The target is phosphoribosylformylglycinamidine synthase subunit PurS.

Target sequence: MLIAKVYITLKKGILDPQGKAVKGALHSLGYEEVKEVRVGKYIELTFEDGDLSLLKDKVDEMCKRILTNPIIEDYTFEIVEG

Starting antibody Fv, each chain numbered sequentially: VH: QVQLVQSGAEVKKPGSSVKVSCKASGGSIRTSLISWVRQAPGQGLEWMGWIIPIYEATNYAQKFQGRVIITADESSNTAYMELNSLKSEDTAVYYCAKGAQTLDLFGSIYYDLYFVIWGQGTMVTVSS VL: DIVLTQTPLSLPVSLGDQASISCRSSQSLLKFSGINLLHWYLQKPGQSPKLLIYKVSNRFSGVPDRFSGSGSGTDFTLKISRVEAEDLGVYFCSQDVHDYPPTFGAGTKLELK

Structure prediction before any mutation:
């Protein structure tokens, strides 16, 4: 089995409203050493064994087509054996 | 039924600045992508930049980088475009426009850069 | 930047004619399997642009079915099956391909003979 691990975050340099809210909550609980909070999405896609190069192209297409908002998000992924 | 209403026409001298407003009604600009597009007399349309207020995110066309500032005031539901160091070539009608948006698979707003709602336009004339 | 070239720049018609407007892109606008990021606007005299068609062939709300769009890759066409007086004005194509700034064609003026 092959597993694509997809990591999705807001683009650097834009405000993360969810991260800002989480940071505020952490500060109110006394964790003031937290300087920044960024909240992202983690997606695992599982595949039958096959051609890794073709799978990389397909996963990249899935990210661009449907898994991300390209105006506000960036992604990375890795494919591993599971 | 979102509507965008812009401030009135302006006549400016070279080297000065202009700030055009774009007030939304019938919906909030907070989660909207608001773009600014200009049209010089007898010419086509030129995208200048966008703002998404909730993200405090802006993106500027390279041609205008360093001269344009796009802002929003959520309390007045108004976006602004300020263009500095005006030249005669900046004489144009300036439009604000709202980008298309849908919900993505995760319930977040997915933004496009085709424009579903346009302001009426603001003529800015730069002459000595 | 992606350059959009429209032809013709001026299209004189009689009411009831079929009209066809071409838009050619300097790069493919096909970003996902089957999706082209090409759109059409109409700017009537004295008005702001209005969206007609998005993503090649999808009519925006309130746009009559006499408007249709087609094409793929670099070549796109807007057709009007029977031109009405309210269709007169300047037609612009545009693109919003990811990683590029949005750009517009120079426009095609649809006008009476």
């Amino acid at each position: 089995m092959l597993i694509a691990k997809v990591y999705i975050t807001l683009k650097k340099g834009i405000l993360d409203p969810q991260g800002k809210a989480v940071k505020g909550a952490l500060h109110s609980l006394g964790y003031e050493e937290v300087k920044e909070v960024r909240v992202g999405k983690y997606i695992e896609l599982t595949f039958e064994d096959g051609d890794l190069s073709l799978l990389k192209d397909k996963v990249d297409e899935m990210c661009k087509r449907i898994l991300t908002n390209p105006i506000i998000e960036d992604y990375t992924f890795e494919i591993v054996e599971g | 039924q979102v509507q965008l209403v812009q401030s009135g026409a302006e006549v400016k001298k070279p080297g000065s600045s202009v700030k055009v407003s774009c007030k939304a009604s019938g919906g909030s600009i907070r989660t909207s992508l608001i773009s600014w597009v200009r049209q010089a007399p007898g010419q086509g349309l030129e995208w200048m930049g966008w703002i998404i207020p909730i993200y405090e995110a802006t993106n500027y066309a390279q041609k205008f980088q360093g001269r344009v500032i796009i802002t929003a005031d959520e309390s007045s539901n108004t976006a602004y475009m300020e263009l500095n160091s005006l030249k005669s070539e900046d004489t144009a009608v300036y439009y604000c426009a709202k980008g298309a948006q849908t919900l993505d698979l995760f319930g977040s707003i997915y933004y496009d850069l085709y424009f579903v709602i346009w302001g009426q336009g603001t003529m800015v004339t730069v002459s000595s | 930047d992606i350059v959009l070239t429209q032809t013709p720049l001026s299209l004189p018609v009689s009411l009831g004619d079929q009209a066809s407007i071409s838009c050619r892109s300097s790069q493919s606008l096909l970003k996902f399997s089957g999706i082209n990021l090409l759109h059409w606007y109409l700017q009537k005299p004295g008005q702001s642009p209005k969206l007609l068609i998005y993503k090649v062939s999808n009519r925006f709300s309130g746009v009559p079915d006499r408007f249709s769009g087609s094409g793929s890759g670099t070549d796109f066409t807007l057709k009007i099956s029977r031109v009405e007086a309210e269709d007169l004005g300047v037609y612009f194509c545009s693109q919003d391909v990811h990683d590029y700034p949005p750009t517009f064609g120079a426009g095609t003026k649809l006008e009476l003979k």

All structures and binding effects here are computed predictions; none is measured.

## Mutant 1

Light Ser33, in CDR-L1, only grazes the target's helical residues Glu61 and Arg65. Is light S33R good or bad for binding?

Result: Neither, by prediction, and the starting design remains the parent. Arginine finds no steady partner. Any attraction to target Glu61 may be offset by target Arg65.

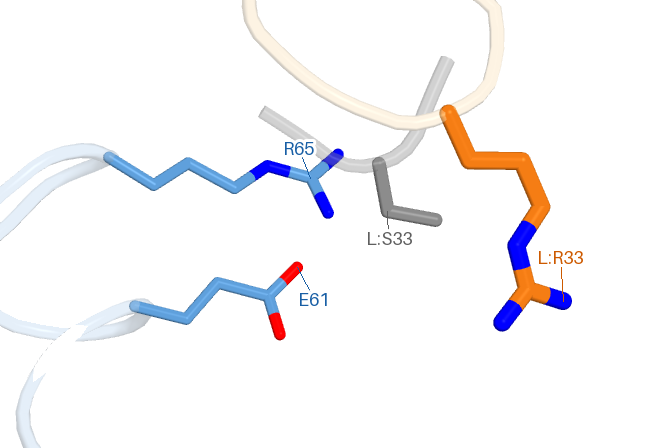
Light S33R near target Glu61 and Arg65, with the old side chain gray, the new one orange and target residues blue. The close-ups each come from a single predicted structure, whose polar contacts are dashed; the discussion ignores those that don't recur across predictions.

## Mutant 2

In CDR-H3, heavy Asp104 hydrogen-bonds to target Asn69 and lies near the like-charged target Glu73, while heavy Leu105 rests against target Ile66. What would you expect from heavy D104E + L105F together with light S33T?

Result: Expect much weaker binding, with no reliable pose. Lengthening both CDR-H3 side chains may crowd the target loop, though no single substitution can be blamed.

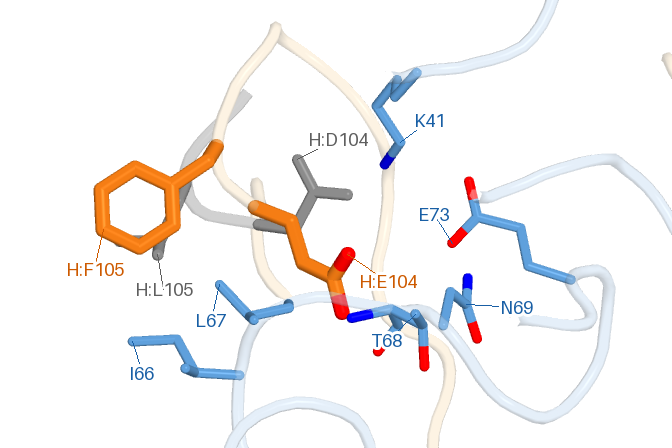
Heavy D104E + L105F with target Ile66, Asn69 and Glu73.

## Mutant 3

Light Tyr100, in CDR-L3, has no lasting contact with the target. Is light Y100F likely to gain or lose affinity?

Result: Likely neither, so the parent stays. Phenylalanine makes no steady contact either, which suggests the hydroxyl matters little here.

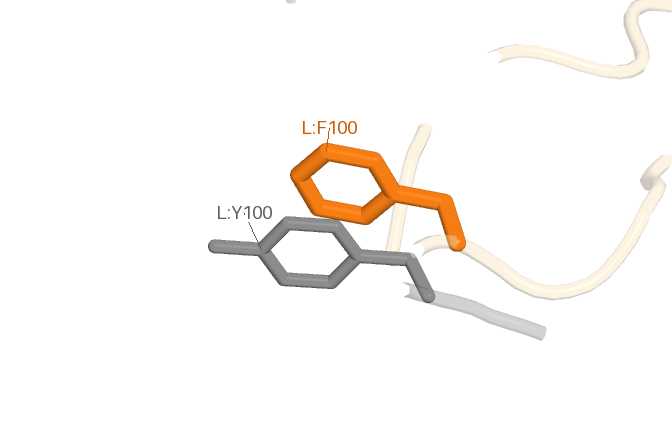
Light Y100F, with no target residue near enough to draw.

## Mutant 4

Heavy Phe106 lies against the target's strand residues Lys41 and Ile43. Heavy Leu33, in CDR-H1, brushes target Ile71, and light Ser33 is similarly marginal. Would heavy L33G + F106I with light S33G hold the target more firmly?

Result: No, far less firmly in the prediction, which finds no convincing pose. Losing the ring may uncover the strand contact, and two glycines may loosen their loops, but these effects cannot be separated.

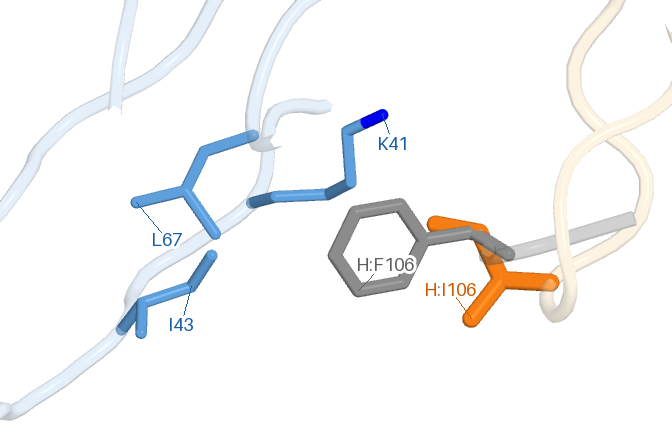
Heavy F106I, overlaid on the parent's pose, with target Lys41, Ile43 and Leu67.

## Mutant 5

Heavy Ala57, in CDR-H2, touches Ile14 in a target loop. What is the likely effect of heavy A57Y?

Result: Likely a gain in binding, and this mutant becomes the parent. Tyrosine keeps the contact with target Ile14 and probably covers more of that nonpolar side chain than a methyl group can. Elsewhere, light Phe32 gains a backbone hydrogen bond to target Arg65.

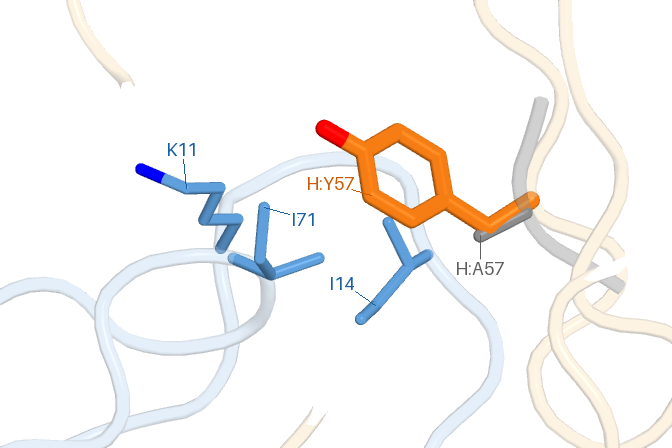
Heavy A57Y with target Lys11, Ile14 and Ile71.

## Mutant 6

Heavy Asp104 still pairs a hydrogen bond to target Asn69 with an acidic neighbor, target Glu73. Is heavy D104L good or bad for binding?

Result: Very bad, by prediction, and no dependable pose emerges. Leucine removes the charge repulsion but cannot hydrogen-bond through its side chain. A short polar residue may be needed here, either to meet the target or to shape CDR-H3.

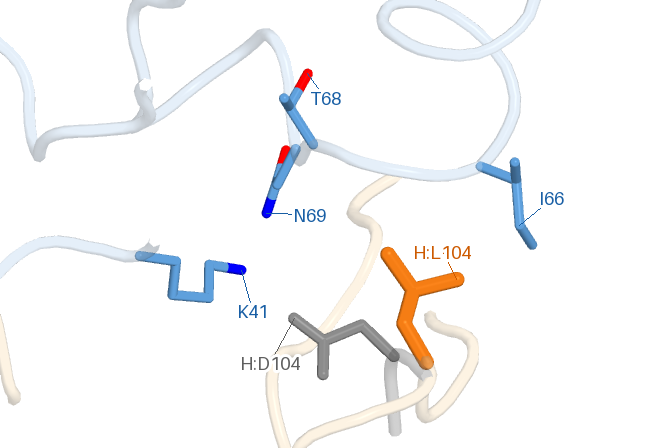
Heavy D104L with target Lys41, Ile66, Thr68 and Asn69.

## Mutant 7

In CDR-H2, heavy Tyr55 nestles among target Leu10, Ile14, Pro17 and Ile72, and its backbone hydrogen-bonds to that of target Leu15. Heavy Tyr57 covers target Ile14, and heavy Ile52 skims target Ile71 and Ile72. What would you expect from heavy I52V + Y55A + Y57Q?

Result: Expect much weaker binding. The pose becomes uncertain, plausibly because all three substitutions take nonpolar surface from the same hydrophobic patch.

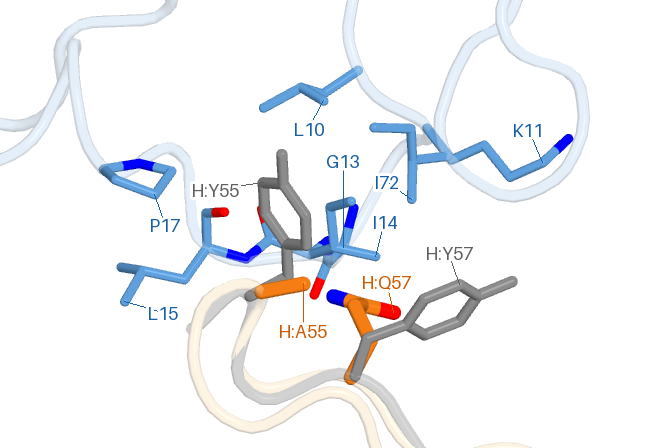
Heavy Y55A + Y57Q, overlaid on the parent's pose, with target Leu10, Ile14, Pro17 and Ile72.

## Mutant 8

Heavy Tyr57, Asp104 and Leu105 meet target Ile14, Asn69 and Ile66, respectively. Is heavy Y57F + D104Y + L105W likely to gain or lose affinity?

Result: Likely to lose a great deal, with no trustworthy pose. Two large rings may not fit in CDR-H3. Replacing heavy Asp104 is already costly alone, so this says little about Y57F.

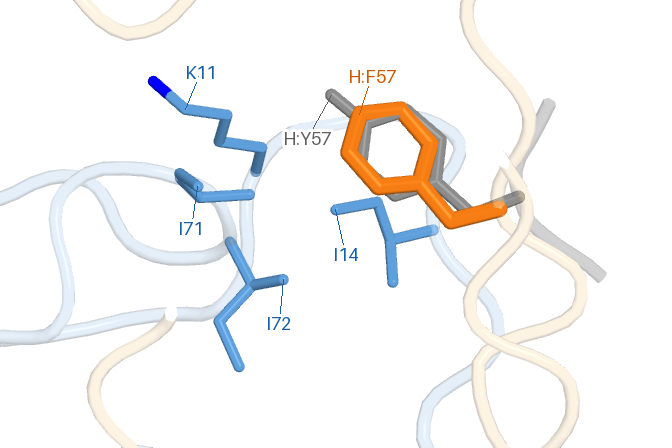
Heavy Y57F with target Lys11, Ile14, Ile71 and Ile72.

## Mutant 9

Heavy Ile52 borders the hydrophobic patch that heavy Tyr55 occupies, and light His98, in CDR-L3, leans on target Pro70. Would heavy I52Y + Y55V with light H98V hold the target more firmly?

Result: No, the predicted hold is far weaker and the pose is unresolved. A ring at heavy position 52 apparently cannot stand in for the one at 55, although the light substitution may also contribute.

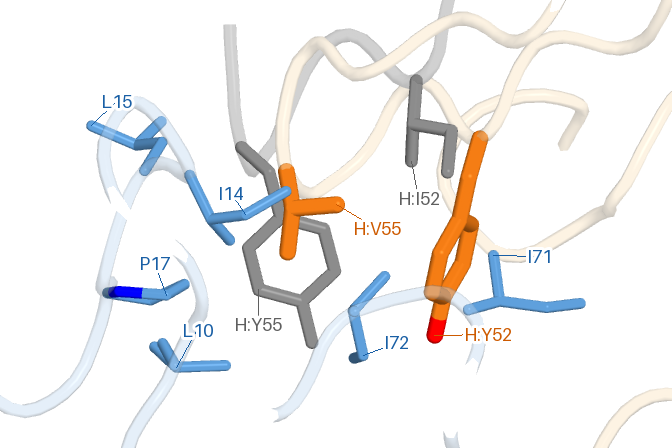
Heavy I52Y + Y55V with target Leu10, Ile14, Pro17, Ile71 and Ile72.

## Mutant 10

Heavy Tyr111, in CDR-H3, covers target Ile71 and Ile72. Heavy Tyr57 meets target Ile14, and light His98 meets target Pro70. What is the likely effect of heavy Y57W + Y111E with light H98D?

Result: Likely a large loss in binding, without a credible pose. Placing two carboxylates against nonpolar residues is a plausible cause, since burying charge is costly. The tryptophan's own effect is unknown.

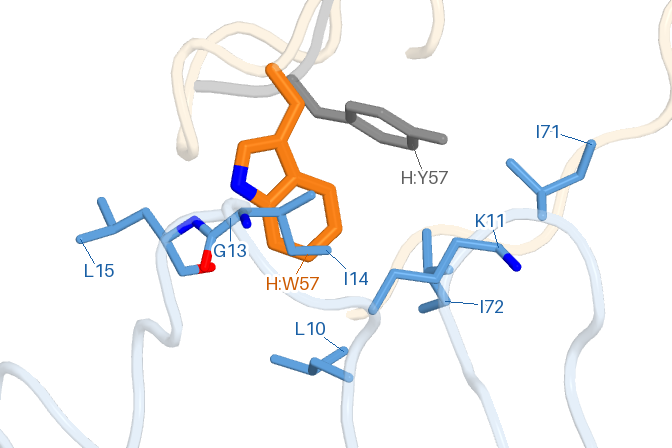
Heavy Y57W, overlaid on the parent's pose, with target Lys11, Ile14, Ile71 and Ile72.

## Mutant 11

Light Lys31, in CDR-L1, makes no persistent contact with the target. Is light K31Y good or bad for binding?

Result: Neither, by prediction, and the parent is kept. Tyrosine lies against target Lys64 and hydrogen-bonds to its backbone, but light Phe32 loses its bond to target Arg65. The two changes may cancel.

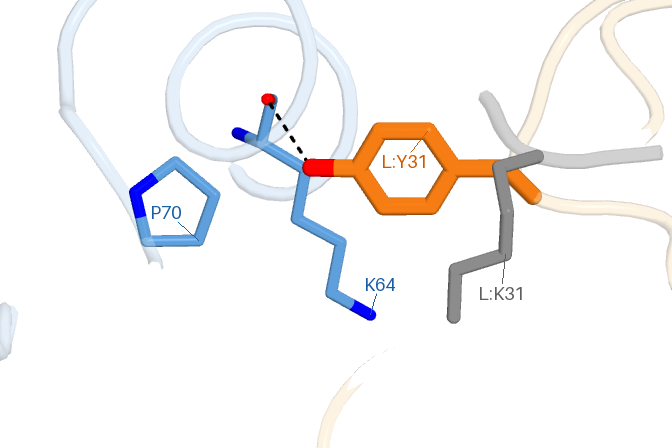
Light K31Y with target Lys64 and Pro70.

## Mutant 12

Heavy Leu113, in CDR-H3, now only brushes target Ile71. Light Lys31 has no steady partner, and light His98 touches target Pro70. What would you expect from heavy L113N with light K31Y + H98Y?

Result: Expect stronger binding, and all three pass into the new parent. Light Tyr31 contacts target Lys64 and Pro70, light Tyr98 spans target Pro70 and Ile71, and heavy Asn113 makes no steady contact. Light Asp99 gains a salt bridge to target Lys11, and heavy Asp104 is no longer near target Glu73. Meanwhile, heavy Ile54 leaves target Pro17, and heavy Phe106 leaves target Ile43.

Aromatic rings stack well on proline, which may explain the gain. Since K31Y alone is neutral, at least one of the other substitutions seems necessary.

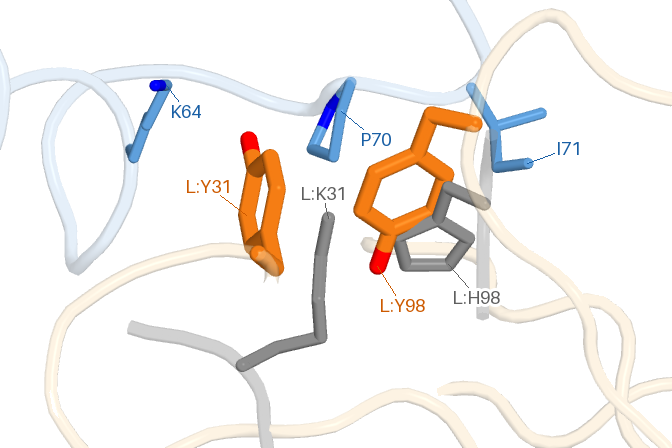
Light K31Y + H98Y with target Lys64, Pro70 and Ile71.

## Mutant 13

Light Tyr31 and Tyr98 both meet target Pro70, while heavy Tyr55 sits in the patch around target Ile14. Is heavy Y55L with light Y31F + Y98E likely to gain or lose affinity?

Result: Likely to lose heavily, and no pose is well supported. Leucine may fill the patch poorly, and glutamate again brings an acid toward target Pro70. Neither explanation is tested alone.

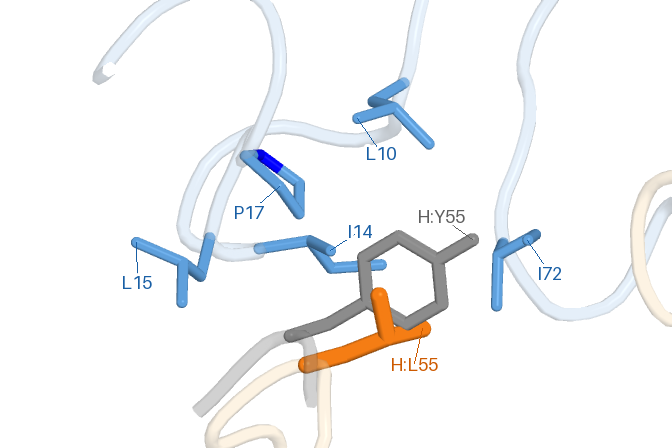
Heavy Y55L with target Leu10, Ile14, Leu15, Pro17 and Ile72.

## Mutant 14

Heavy Tyr57 continues to rest on target Ile14. Would heavy Y57L hold the target more firmly?

Result: No, far less firmly by prediction, with no reliable pose. Alanine is tolerated here in the starting design, so a ring is not always required. Branched leucine may fit badly where a methyl or flat ring fits, but the contacts do not settle this.

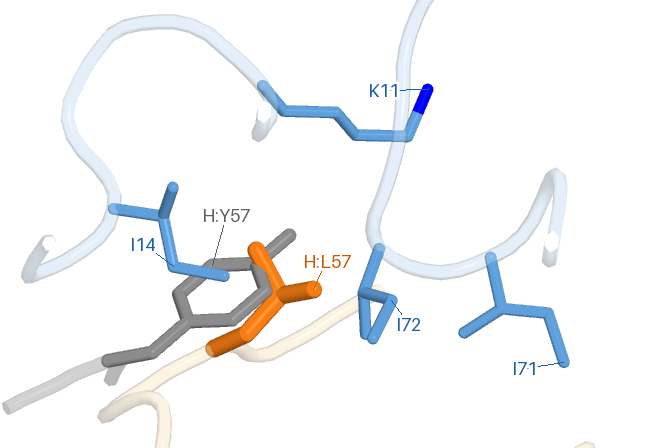
Heavy Y57L with target Lys11, Ile14, Ile71 and Ile72.

## Mutant 15

Heavy Glu56, in CDR-H2, lies against target Leu15. What is the likely effect of heavy E56Q?

Result: Likely a loss in binding, so the parent stays. Glutamine keeps that contact, and heavy Tyr57 reaches target Ile71. However, light Tyr98 loses target Ile71, and the salt bridge from light Asp99 to target Lys11 disappears. Removing the charge may shift how the antibody sits, though the local contact does not show why.

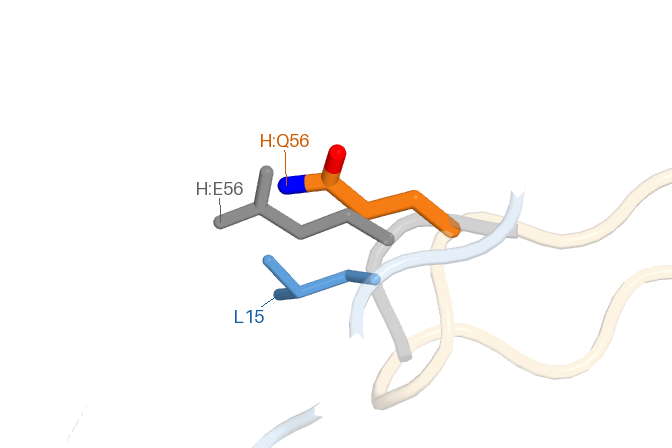
Heavy E56Q with target Leu15.

## Mutant 16

In CDR-H3, heavy Tyr110 lies on target Asn69 and Pro70, while heavy Asp112 has no steady partner. Heavy Tyr55 occupies its hydrophobic patch. Is heavy Y55H + Y110G + D112E good or bad for binding?

Result: Bad, by prediction, and the parent is unchanged. Histidine keeps the tyrosine's contacts and adds a hydrogen bond to the backbone of target Leu15. Heavy Gly110 only grazes target Asn69, and heavy Glu112 skims target Ile71. Heavy Ile54 regains target Pro17, and heavy Asp104 forms a salt bridge with target Lys41, but light Asp99 loses its own. Stripping the ring from position 110 is a plausible cause, though it is not isolated.

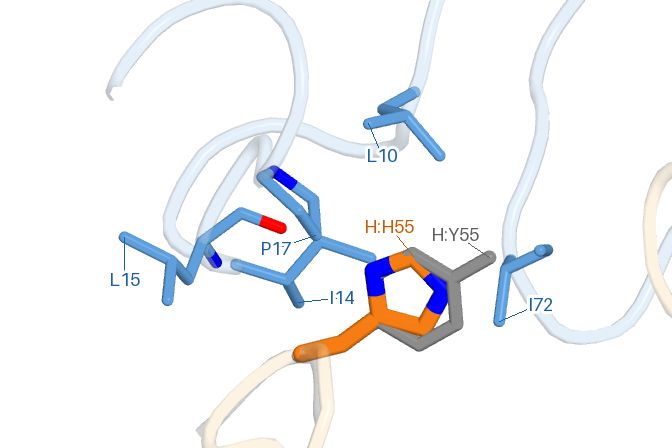
Heavy Y55H with target Leu10, Ile14, Leu15, Pro17 and Ile72.

## Mutant 17

Heavy Leu105 touches target Ile66, heavy Ile109 makes a backbone hydrogen bond to target Asn69, and heavy Phe115 has no steady target contact. What would you expect from heavy L105I + I109T + F115M, all in CDR-H3?

Result: Expect stronger binding, and this mutant replaces the parent. Heavy Ile105 and Thr109 keep the old contacts, and heavy Met115 still has none. Heavy Tyr111 gains a backbone hydrogen bond to target Asn69, and heavy Ile54 returns to target Pro17. The loop may settle into a better shape, but no one substitution can be credited.

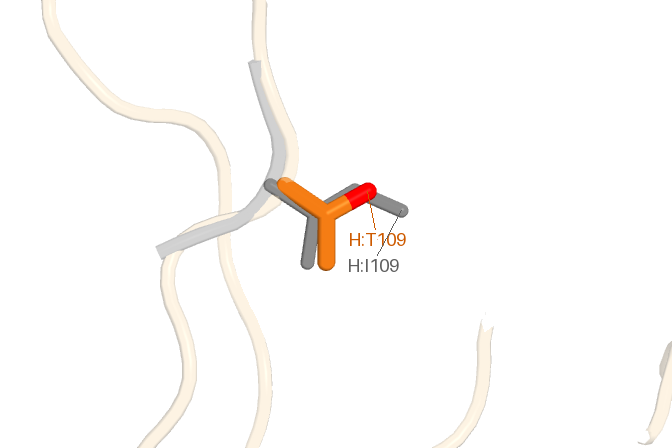
Heavy I109T, with no target residue near enough to draw.

## What the predictions favor

Mutant 17 is the best design, with a confidently modelled interface and much stronger predicted binding than the start. It carries heavy A57Y + L105I + I109T + L113N + F115M and light K31Y + H98Y.

Final sequence: VH: QVQLVQSGAEVKKPGSSVKVSCKASGGSIRTSLISWVRQAPGQGLEWMGWIIPIYEYTNYAQKFQGRVIITADESSNTAYMELNSLKSEDTAVYYCAKGAQTLDIFGSTYYDNYMVIWGQGTMVTVSS VL: DIVLTQTPLSLPVSLGDQASISCRSSQSLLYFSGINLLHWYLQKPGQSPKLLIYKVSNRFSGVPDRFSGSGSGTDFTLKISRVEAEDLGVYFCSQDVYDYPPTFGAGTKLELK

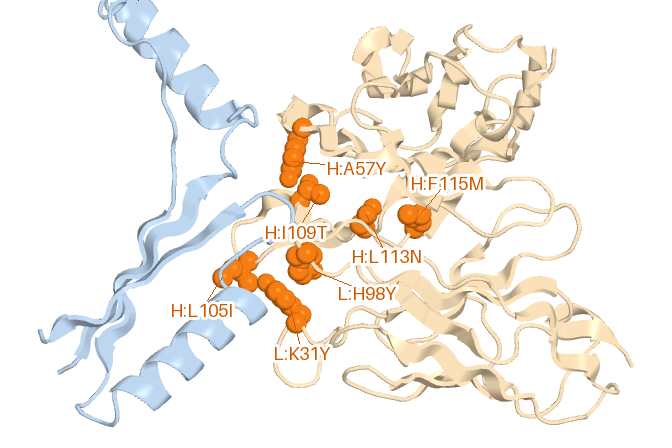
The final complex, with the target pale blue, the antibody pale orange and the substituted side chains as orange spheres.

The predictions favor aromatic cover over two neighboring target loops. Around target Ile14, they favor tyrosine at heavy 55 and 57, with glutamate between them and a backbone hydrogen bond to target Leu15. Along target Asn69 to Ile72, they favor heavy Trp50, Tyr110 and Tyr111 and light Tyr31 and Tyr98, with backbone bonds to target Asn69 from heavy 109 and 111.

At the edges, a medium aliphatic residue at heavy 105 suits target Ile66, heavy Phe106 lies on target Lys41, and light Phe32 meets the target helix. Light Asp99 supplies a salt bridge to target Lys11. Heavy Asp104 is worth keeping, although it has no steady target contact in the final model.

The clearest things to avoid are leucine at heavy 57 or 104 and glutamine at heavy 56, each predicted to weaken binding alone. Evidence from combined substitutions also argues against aliphatic residues at heavy 55, large rings at heavy 105, glycine at heavy 110, and acids facing target Pro70 to Ile72.